# Side-chain substitutions in an antibody Fv against an HMA domain

The target was an HMA domain-containing protein from Lactobacillaceae.

Target sequence: MSGENIMEKTYAVEGMKCQGCVDTVTEKISNVSGVTNASVSLENNNVTVSGDFEENELKSSLDDTHYNIK

Starting Fv, numbered sequentially along each chain: VH: QVQLVQSGAEVKKPGSSVKVSCKASGGSISHHRISWVRQAPGQGLEWMGGIFPSIGITNYAQKFQGRVTITADESTSTAYMELSSLRSEDTAVYYCARRERRIDGDTYSWSYALDIWGQGTTVTVSS VL: QSALTQPASVSASPGQSITISCTGTSSNIGRFNFVSWYQQHPGKAPKLLIFDVSKRPSGVSHRFSGSKSGNTASLTISGLQAEDEADYYCSSMVSYPYLVFGTGTKVTVL

The predicted pose of the binder on its target:
């Protein structure tokens, strides 16, 4: 029925050391089903994710990278 | 300063394939999504799909799934779009376009805007 | 995904303002703030005019402005000039990274 559960949550991301690394995290997270926006902060080593996504899918989206969502 | 330069016009027969190239000059394609958009004569713009070259992620519009293949070669800063099993309805101008990178302070995200477009490649499919 | 709906044509005299609508659904325009507008002159590639609903790229005239309300985005061209005669397309996110374009609007300067 109504299934839209729009949320915004910030996750720590390990392994980001340079601006080029931000592309990978942004693209991987943005491709997760239900994600409507992803904003990565290199200075704060985090990503803010908006949408109606599953948290386990966010974490697994980086499995083939050096980056980890905590 | 960055330009996207596409390969020249093509005339193809039904059932064949076409591969259009899109080369960046004055910059690199590695860190921007490259989209492909087509426009049939007298018609509107139609998004076909895209690629993020440095990461290799591709996405295709459902209409073209199974007939379109989008690739990139970072060493030559060139993206490619190949459309197979051509029909007369595939006669169109094919554009490549770059997705804008959004930066706000130290925060990075993607815009959905296509900020730089190639000049277009006319593909004519006729028997 | 269905194209966003735009009027087929809009016309006005030089110096007037026009507004072009772009109607989608609660699943695209109504849900996201990722609307762009493009200008296309005959035989030319589209040119980005507006992104993120209302933002102008560097070098785009302040005569172009964008807004949205509910499921409808709007492009306003103030101080209409002869070179504004062109086709105009909106686009919106459907889901990342999928885009959909509007049906297009021909602007005629009388």
């Amino acid at each position: 029925m109504s299934g839209e559960n729009i949320m915004e949550k910030t996750y720590a991301v390990e392994g980001m050391k340079c601006q080029g690394c931000v592309d990978t995290v942004t693209e991987k997270i943005s491709n997760v089903s239900g994600v409507t926006n992803a904003s990565v902060s290199l200075e704060n080593n985090n990503v803010t994710v908006s949408g109606d996504f599953e948290e386990n899918e966010l974490k697994s989206s980086l499995d083939d990278t050096h980056y980890n969502i905590k | 300063q960055v330009q996207l330069v596409q390969s020249g016009a093509e005339v193809k027969k039904p059932g064949s394939s076409v591969k259009v190239s899109c080369k960046a000059s004055g910059g690199s394609i590695s860190h921007h999504r490259i989209s492909w958009v087509r426009q049939a004569p007298g018609q509107g713009l139609e998004w076909m799909g895209g690629i993020f070259p440095s990461i290799g992620i591709t996405n295709y519009a459902q209409k073209f799934q199974g007939r379109v293949t989008i690739t990139a070669d970072e060493s030559t800063s060139t993206a490619y779009m190949e459309l197979s099993s051509l029909r007369s309805e595939d006669t169109a101008v094919y554009y490549c376009a770059r997705r804008e990178r959004r930066i706000d302070g130290d925060t990075y995200s993607w815009s959905y805007a296509l900020d730089i477009w190639g000049q277009g490649t006319t593909v004519t499919v006729s028997s | 995904q269905s194209a966003l709906t735009q009027p087929a044509s809009v016309s006005a005299s030089p110096g007037q303002s026009i507004t072009i609508s772009c109607t989608g659904t609660s699943s695209n325009i109504g849900r996201f703030n990722f609307v762009s507008w493009y200008q296309q002159h005959p035989g030319k590639a589209p040119k980005l005019l507006i992104f993120d609903v209302s933002k102008r790229p560097s070098g785009v005239s302040h005569r172009f402005s964008g807004s949205k309300s509910g499921n409808t985005a709007s492009l306003t061209i103030s101080g209409l000039q002869a070179e504004d005669e062109a086709d105009y397309y909106c686009s919106s996110m459907v889901s990342y990274p999928y885009l959909v374009f509007g049906t297009g609007t021909k602007v005629t300067v009388l």

All structures and binding effects here were predicted by computation, not measured.

## Step 1: VH serine 109 to threonine, VL tyrosine 96 to valine

This variant's engagement with the target likely faded. In the starting design, VH Ser109 rested against target Ser39, while VL Tyr96 hydrogen-bonded to target Glu27 and touched Ser30 and Asn31. The variant could not be placed reliably, and neither substitution could be blamed alone. The starting design remained the template, the best design so far.

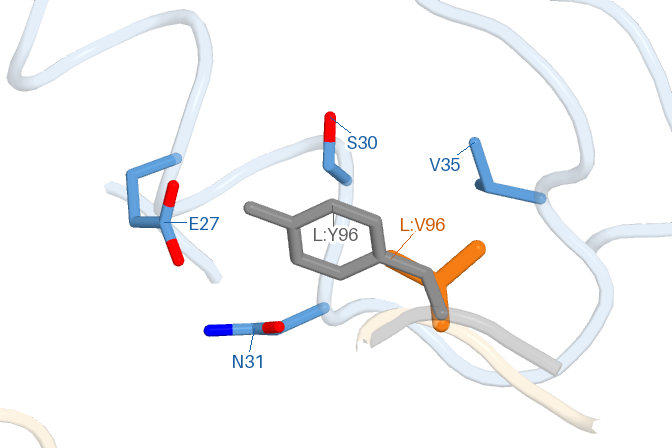
VL tyrosine 96 (gray) to valine (orange), with target Glu27, Ser30, Asn31 and Val35 (blue). In every panel, a dashed line is a polar contact in that particular model; the description keeps to bonds found in a majority of the models.

## Step 2: VH arginine 33 to histidine, VH arginine 101 to tryptophan

Replacing both arginines weakened predicted binding. VH Arg33 had formed a salt bridge with target Glu27, and VH Arg101 another with target Asp23. No dependable complex emerged, plausibly because two positive charges facing an acidic helix were gone.

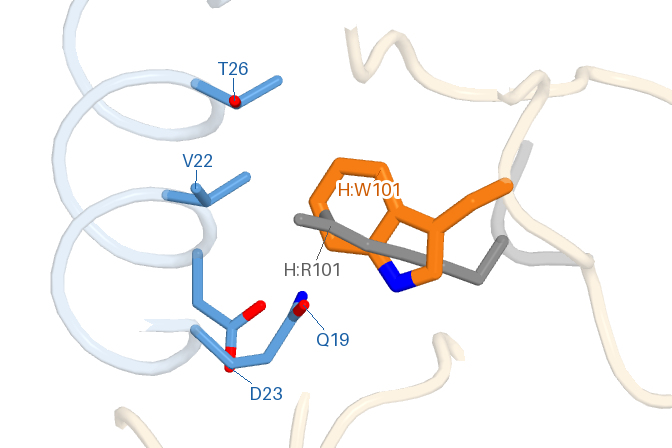
VH arginine 101 to tryptophan, with target Gln19, Val22, Asp23 and Thr26.

## Step 3: VH phenylalanine 52 to leucine, VL tyrosine 96 to histidine

Against the template, this pair was predicted to bind more strongly. VH Phe52 had lain against target Asp23 and Glu27, whereas leucine only grazed Glu27. VL His96 kept the hydrogen bond to target Glu27 but lost contact with Asn31. Among other gains, VH Ser54 hydrogen-bonded to target Asp23, suggesting that the loops had resettled. Both substitutions entered the template, their separate contributions unknown.

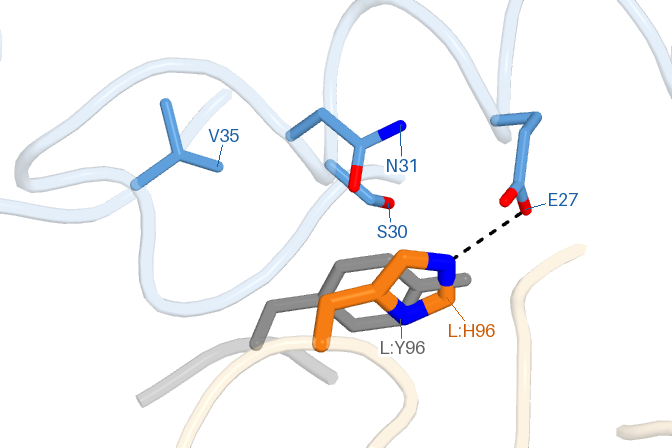
VL tyrosine 96 to histidine, with target Glu27, Ser30, Asn31 and Val35.

## Step 4: VH arginine 102 to phenylalanine

After this substitution, predicted affinity was lower. Arginine had only brushed target Asn37, and phenylalanine found no lasting partner. So small a contact change did not explain the loss.

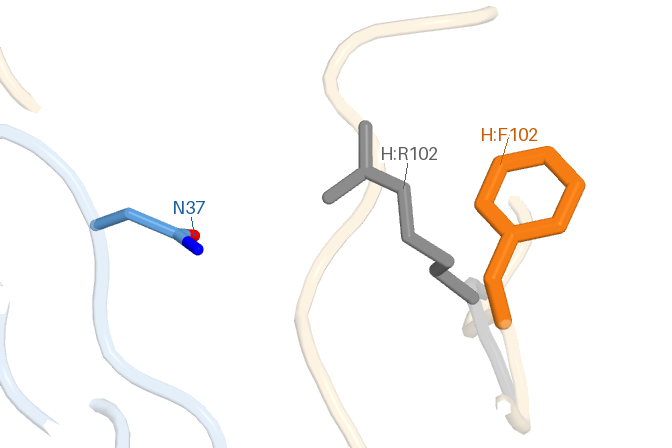
VH arginine 102 to phenylalanine, with target Asn37.

## Step 5: VH aspartate 106 to proline, VH tyrosine 108 to arginine

The variant's engagement likely faded sharply. VH Asp106 had hydrogen-bonded to target Ser41 and Asn44; proline held no stable contact. VH Tyr108 had touched target Gln19 and Val22 and paired backbone to backbone with Val40; arginine merely skimmed Ser39 and Val40. Together, the substitutions apparently loosened CDR-H3 from the target's strand.

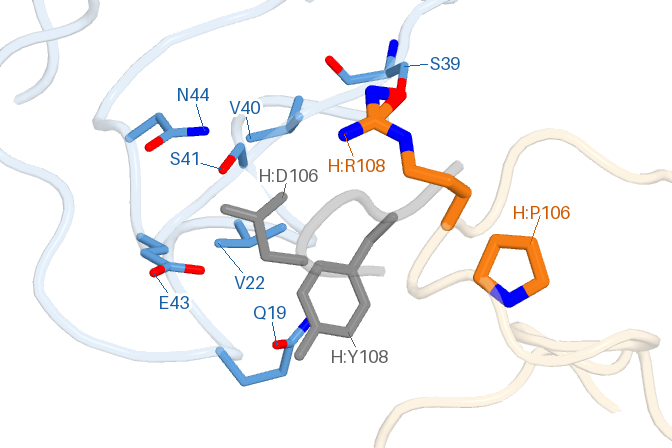
VH aspartate 106 to proline and tyrosine 108 to arginine, with target Val22, Val40, Ser41 and Glu43.

## Step 6: VH aspartate 106 to glutamate

Lengthening this acidic side chain left predicted binding about as it was. Glutamate lost the hydrogen bonds to target Ser41 and Asn44 and still sat beside the like-charged Glu43. Gains elsewhere, including a hydrogen bond from VH Tyr108 to target Gln19, may have compensated. The template kept aspartate.

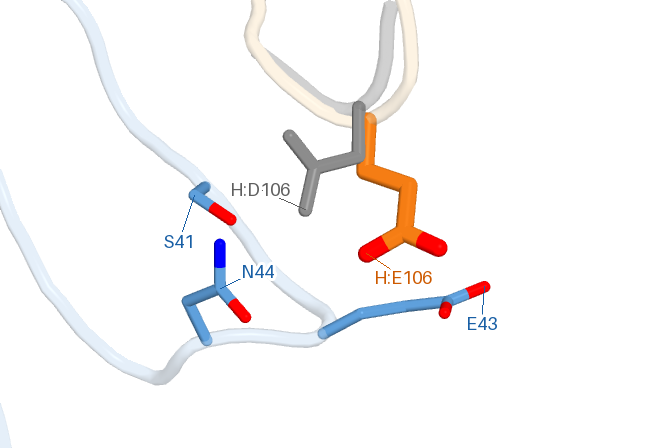
VH aspartate 106 to glutamate, with target Ser41, Glu43 and Asn44.

## Step 7: VH isoleucine 55 to lysine

Compared with the template, the lysine variant was predicted to be far weaker. Isoleucine had nestled against target Asp23 and Glu27, and the variant had no trustworthy placement. A positive charge looks attractive beside two acids, but this spot may have needed compact, nonpolar packing instead.

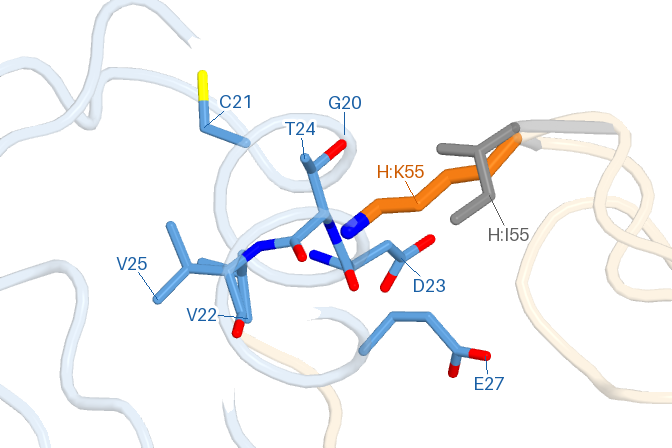
VH isoleucine 55 to lysine, overlaid on the template's pose, with target Asp23, Thr24 and Glu27.

## Step 8: VH aspartate 106 to tyrosine

After the change to tyrosine, computed affinity was about the same. Hydrogen bonds to target Ser41 and Asn44 gave way to packing and a backbone hydrogen bond with Leu42, and the like charge near Glu43 disappeared. These effects and shifts elsewhere seemingly cancelled, and aspartate stayed.

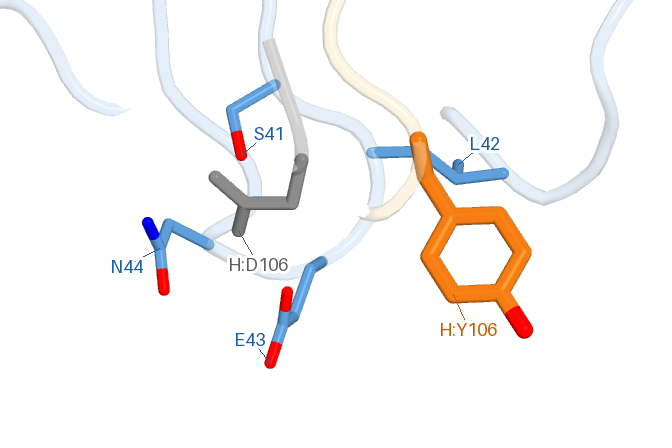
VH aspartate 106 to tyrosine, with target Ser41, Leu42, Glu43 and Asn44.

## Step 9: VH arginine 102 to leucine, VL histidine 96 to serine

Together these substitutions greatly weakened modelled binding, leaving no credible complex. VH Arg102 had made only glancing contact with target Asn37, while VL His96 had hydrogen-bonded to target Glu27 and leaned on Ser30. Serine may have been too short to do likewise, although replacing VH Arg102 had already proved costly in step 4.

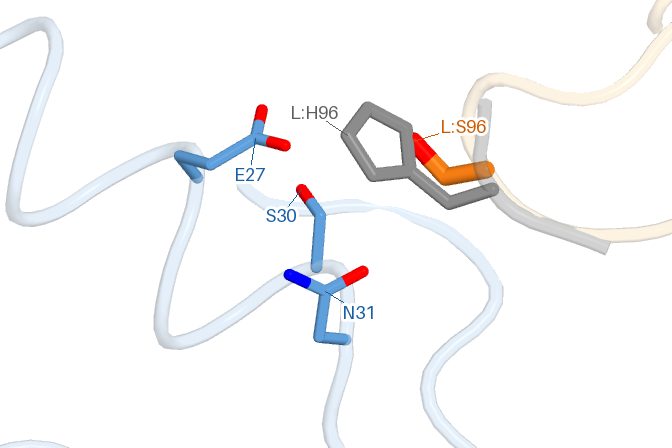
VL histidine 96 to serine, overlaid on the template's pose, with target Glu27, Ser30 and Asn31.

## Step 10: VH tyrosine 108 to valine

The valine variant's engagement likely intensified. It gave up target Gln19 but kept the Val22 contact and the backbone hydrogen bond to Val40. VH Arg101 now hydrogen-bonded to target Gln19, and VH Leu52 settled against target Asp23 and Glu27. Valine favors an extended backbone, which may have suited pairing with the strand, and its smaller size perhaps freed Gln19. It joined the template.

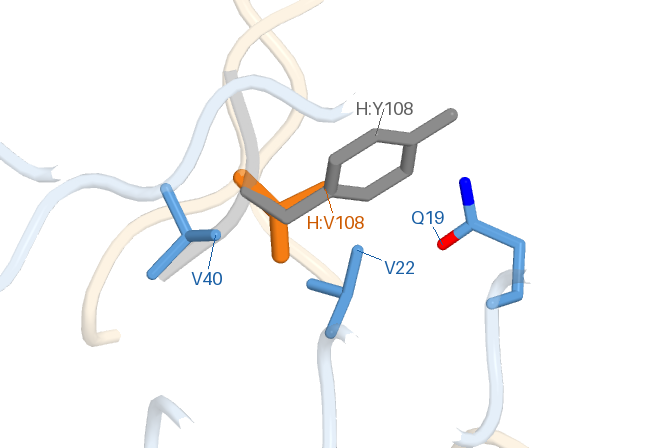
VH tyrosine 108 to valine, with target Gln19, Val22 and Val40.

## Step 11: VH serine 54 to threonine, VH isoleucine 55 to proline

Relative to the template, predicted binding was far weaker, and the bound arrangement was uncertain. VH Ser54 had hydrogen-bonded to target Asp23, and VH Ile55 had covered that residue and target Glu27. Proline restricts the backbone and could have distorted CDR-H2, but threonine's added methyl group may also have interfered.

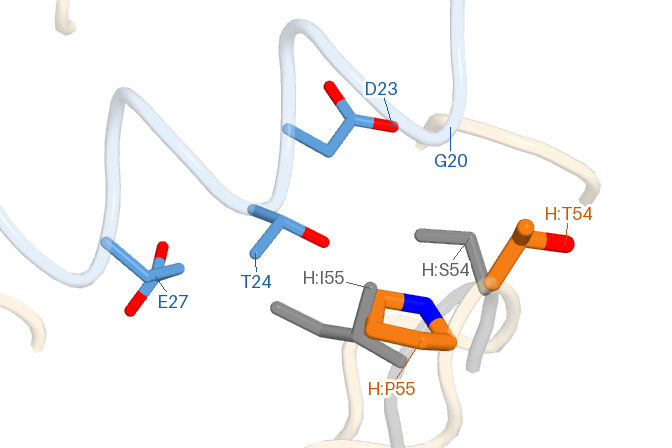
VH serine 54 to threonine and isoleucine 55 to proline, with target Gly20, Asp23, Thr24 and Glu27.

## Step 12: VL histidine 96 to tyrosine

After tyrosine was restored, predicted affinity was higher. Both rings hydrogen-bonded to target Glu27 and lay against Glu27 and Ser30, so the contacts did not explain the gain. Tyrosine was carried forward, showing why a substitution accepted within a pair deserves its own test.

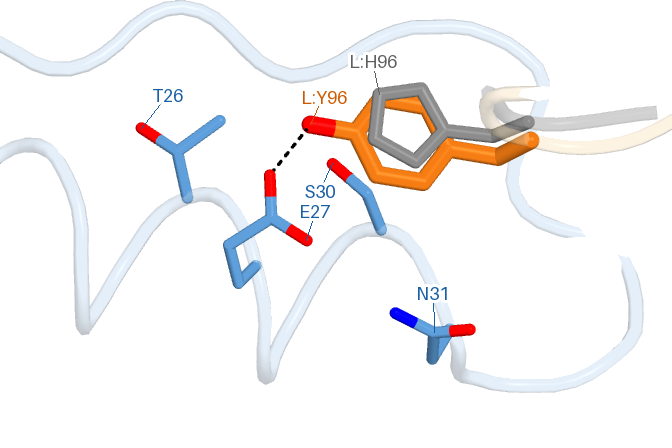
VL histidine 96 to tyrosine, with target Thr26, Glu27, Ser30 and Asn31.

## Step 13: VH serine 30 to glutamine, VL phenylalanine 32 to proline

This variant's engagement likely faded markedly. VH residue 30 scarcely reached target Asp23 in either form. VL Phe32 had rested on target Thr36, whereas proline met Ile6, and VH Trp110 lost its hydrogen bond and packing with target Ser30. A reshaped CDR-L1 was a plausible cause, though neither substitution was tested alone.

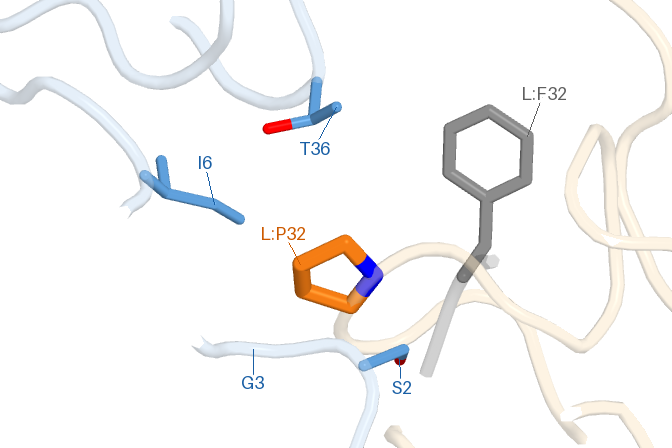
VL phenylalanine 32 to proline, with target Ser2, Gly3, Ile6 and Thr36.

## Step 14: VH arginine 101 to tyrosine

Tyrosine at this CDR-H3 position severely weakened predicted binding and gave no reliable complex. Arginine had supplied both a salt bridge to target Asp23 and a hydrogen bond to Gln19. A neutral ring cannot form that salt bridge, which probably mattered here and was consistent with step 2.

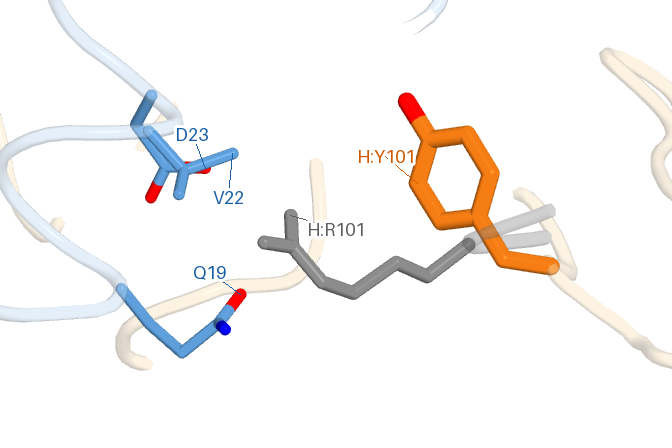
VH arginine 101 to tyrosine, overlaid on the template's pose, with target Gln19, Val22 and Asp23.

## Step 15: VL tyrosine 96 to valine

Set against the template, the valine variant was predicted to be far weaker, with no settled position on the target. Tyrosine had hydrogen-bonded to target Glu27 and touched Ser30. Valine's short, nonpolar side chain presumably lacked both the reach and the hydrogen-bond donor that tyrosine and histidine offered.

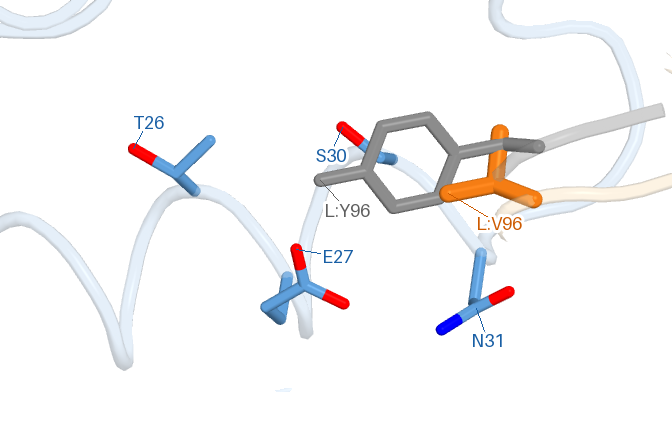
VL tyrosine 96 to valine, with target Thr26, Glu27, Ser30 and Asn31.

## Step 16: VH aspartate 106 to proline

After this substitution, expected affinity was lower. Proline still touched target Glu43, and a hydrogen bond to Ser41 persisted, now involving backbone. Since glutamate and tyrosine had been tolerated in an earlier template, proline's rigidity seemed a likelier cause than the lost charge.

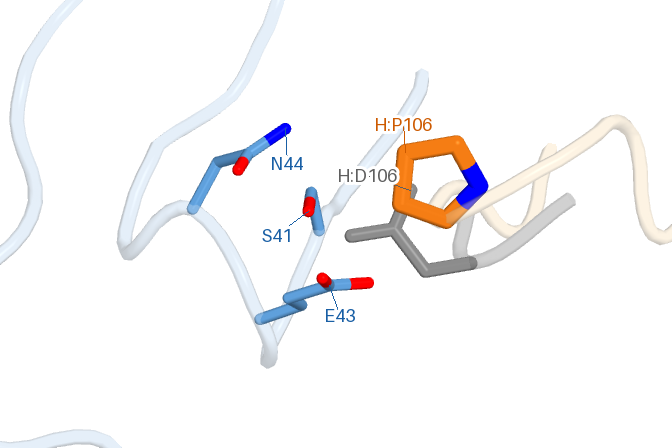
VH aspartate 106 to proline, with target Ser41, Glu43 and Asn44.

## Step 17: VH arginine 33 to leucine

The leucine variant's engagement likely fell steeply. The salt bridge to target Glu27 vanished, and leucine made no consistent contact. Hydrogen bonds from VH Arg101 to target Gln19 and from VH Trp110 to target Ser30 also disappeared, suggesting that the bridge had helped align the wider interface.

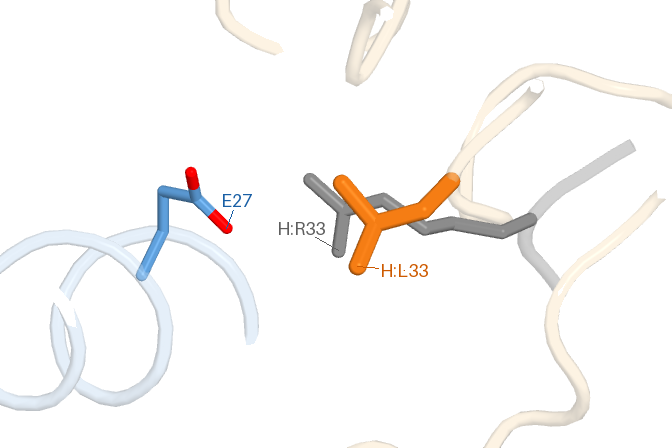
VH arginine 33 to leucine, with target Glu27.

## Step 18: VH aspartate 106 to leucine, VL tyrosine 96 to threonine

This pair greatly weakened predicted binding and left the complex unresolved. VH Asp106 had hydrogen-bonded to target Ser41, and VL Tyr96 to target Glu27. The loss fitted earlier results with small residues at VL 96, although leucine's share could not be separated.

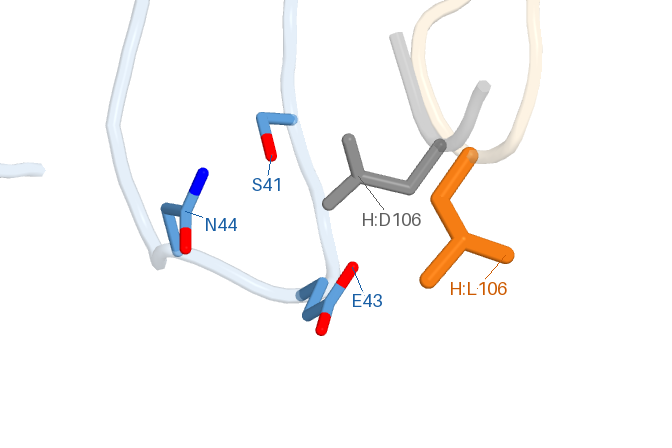
VH aspartate 106 to leucine, with target Ser41, Glu43 and Asn44.

## The final design and what the predictions favored

The best design came from step 12 and was predicted to bind far better than the start. It carried VH phenylalanine 52 to leucine and VH tyrosine 108 to valine, with VL Tyr96 restored.

Final sequences: VH: QVQLVQSGAEVKKPGSSVKVSCKASGGSISHHRISWVRQAPGQGLEWMGGILPSIGITNYAQKFQGRVTITADESTSTAYMELSSLRSEDTAVYYCARRERRIDGDTVSWSYALDIWGQGTTVTVSS VL: QSALTQPASVSASPGQSITISCTGTSSNIGRFNFVSWYQQHPGKAPKLLIFDVSKRPSGVSHRFSGSKSGNTASLTISGLQAEDEADYYCSSMVSYPYLVFGTGTKVTVL

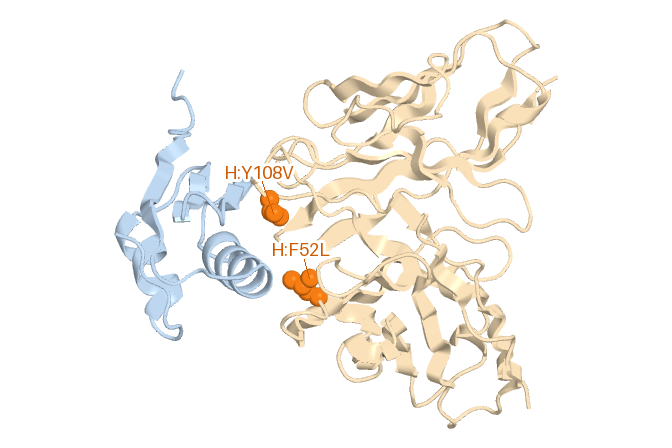
The final complex, with the target pale blue, the binder pale orange and side chains differing from the start as orange spheres.

On the target's helix, the predictions favored arginines at VH 33 and VH 101, paired with target Glu27 and Asp23 respectively. They also favored a hydrogen-bonding ring at VL 96, preferably tyrosine, and nonpolar packing from VH Ile55. VH Leu52 and Ser54 completed this patch, though neither was tested alone.

Along the target's strand, they favored valine at VH 108, with its backbone bonded to target Val40. VH Trp110, never varied, spanned target Ser30 and Val35 to Asn37, while VL Phe32 rested on target Thr36. VH 106 accepted aspartate, glutamate or tyrosine, and VH Arg102 was best kept despite its sparse contact.

The predictions argued against removing either salt bridge, placing small side chains at VL 96 or putting lysine at VH 55. Every variant that added a proline to a contacting loop was also predicted to bind less well.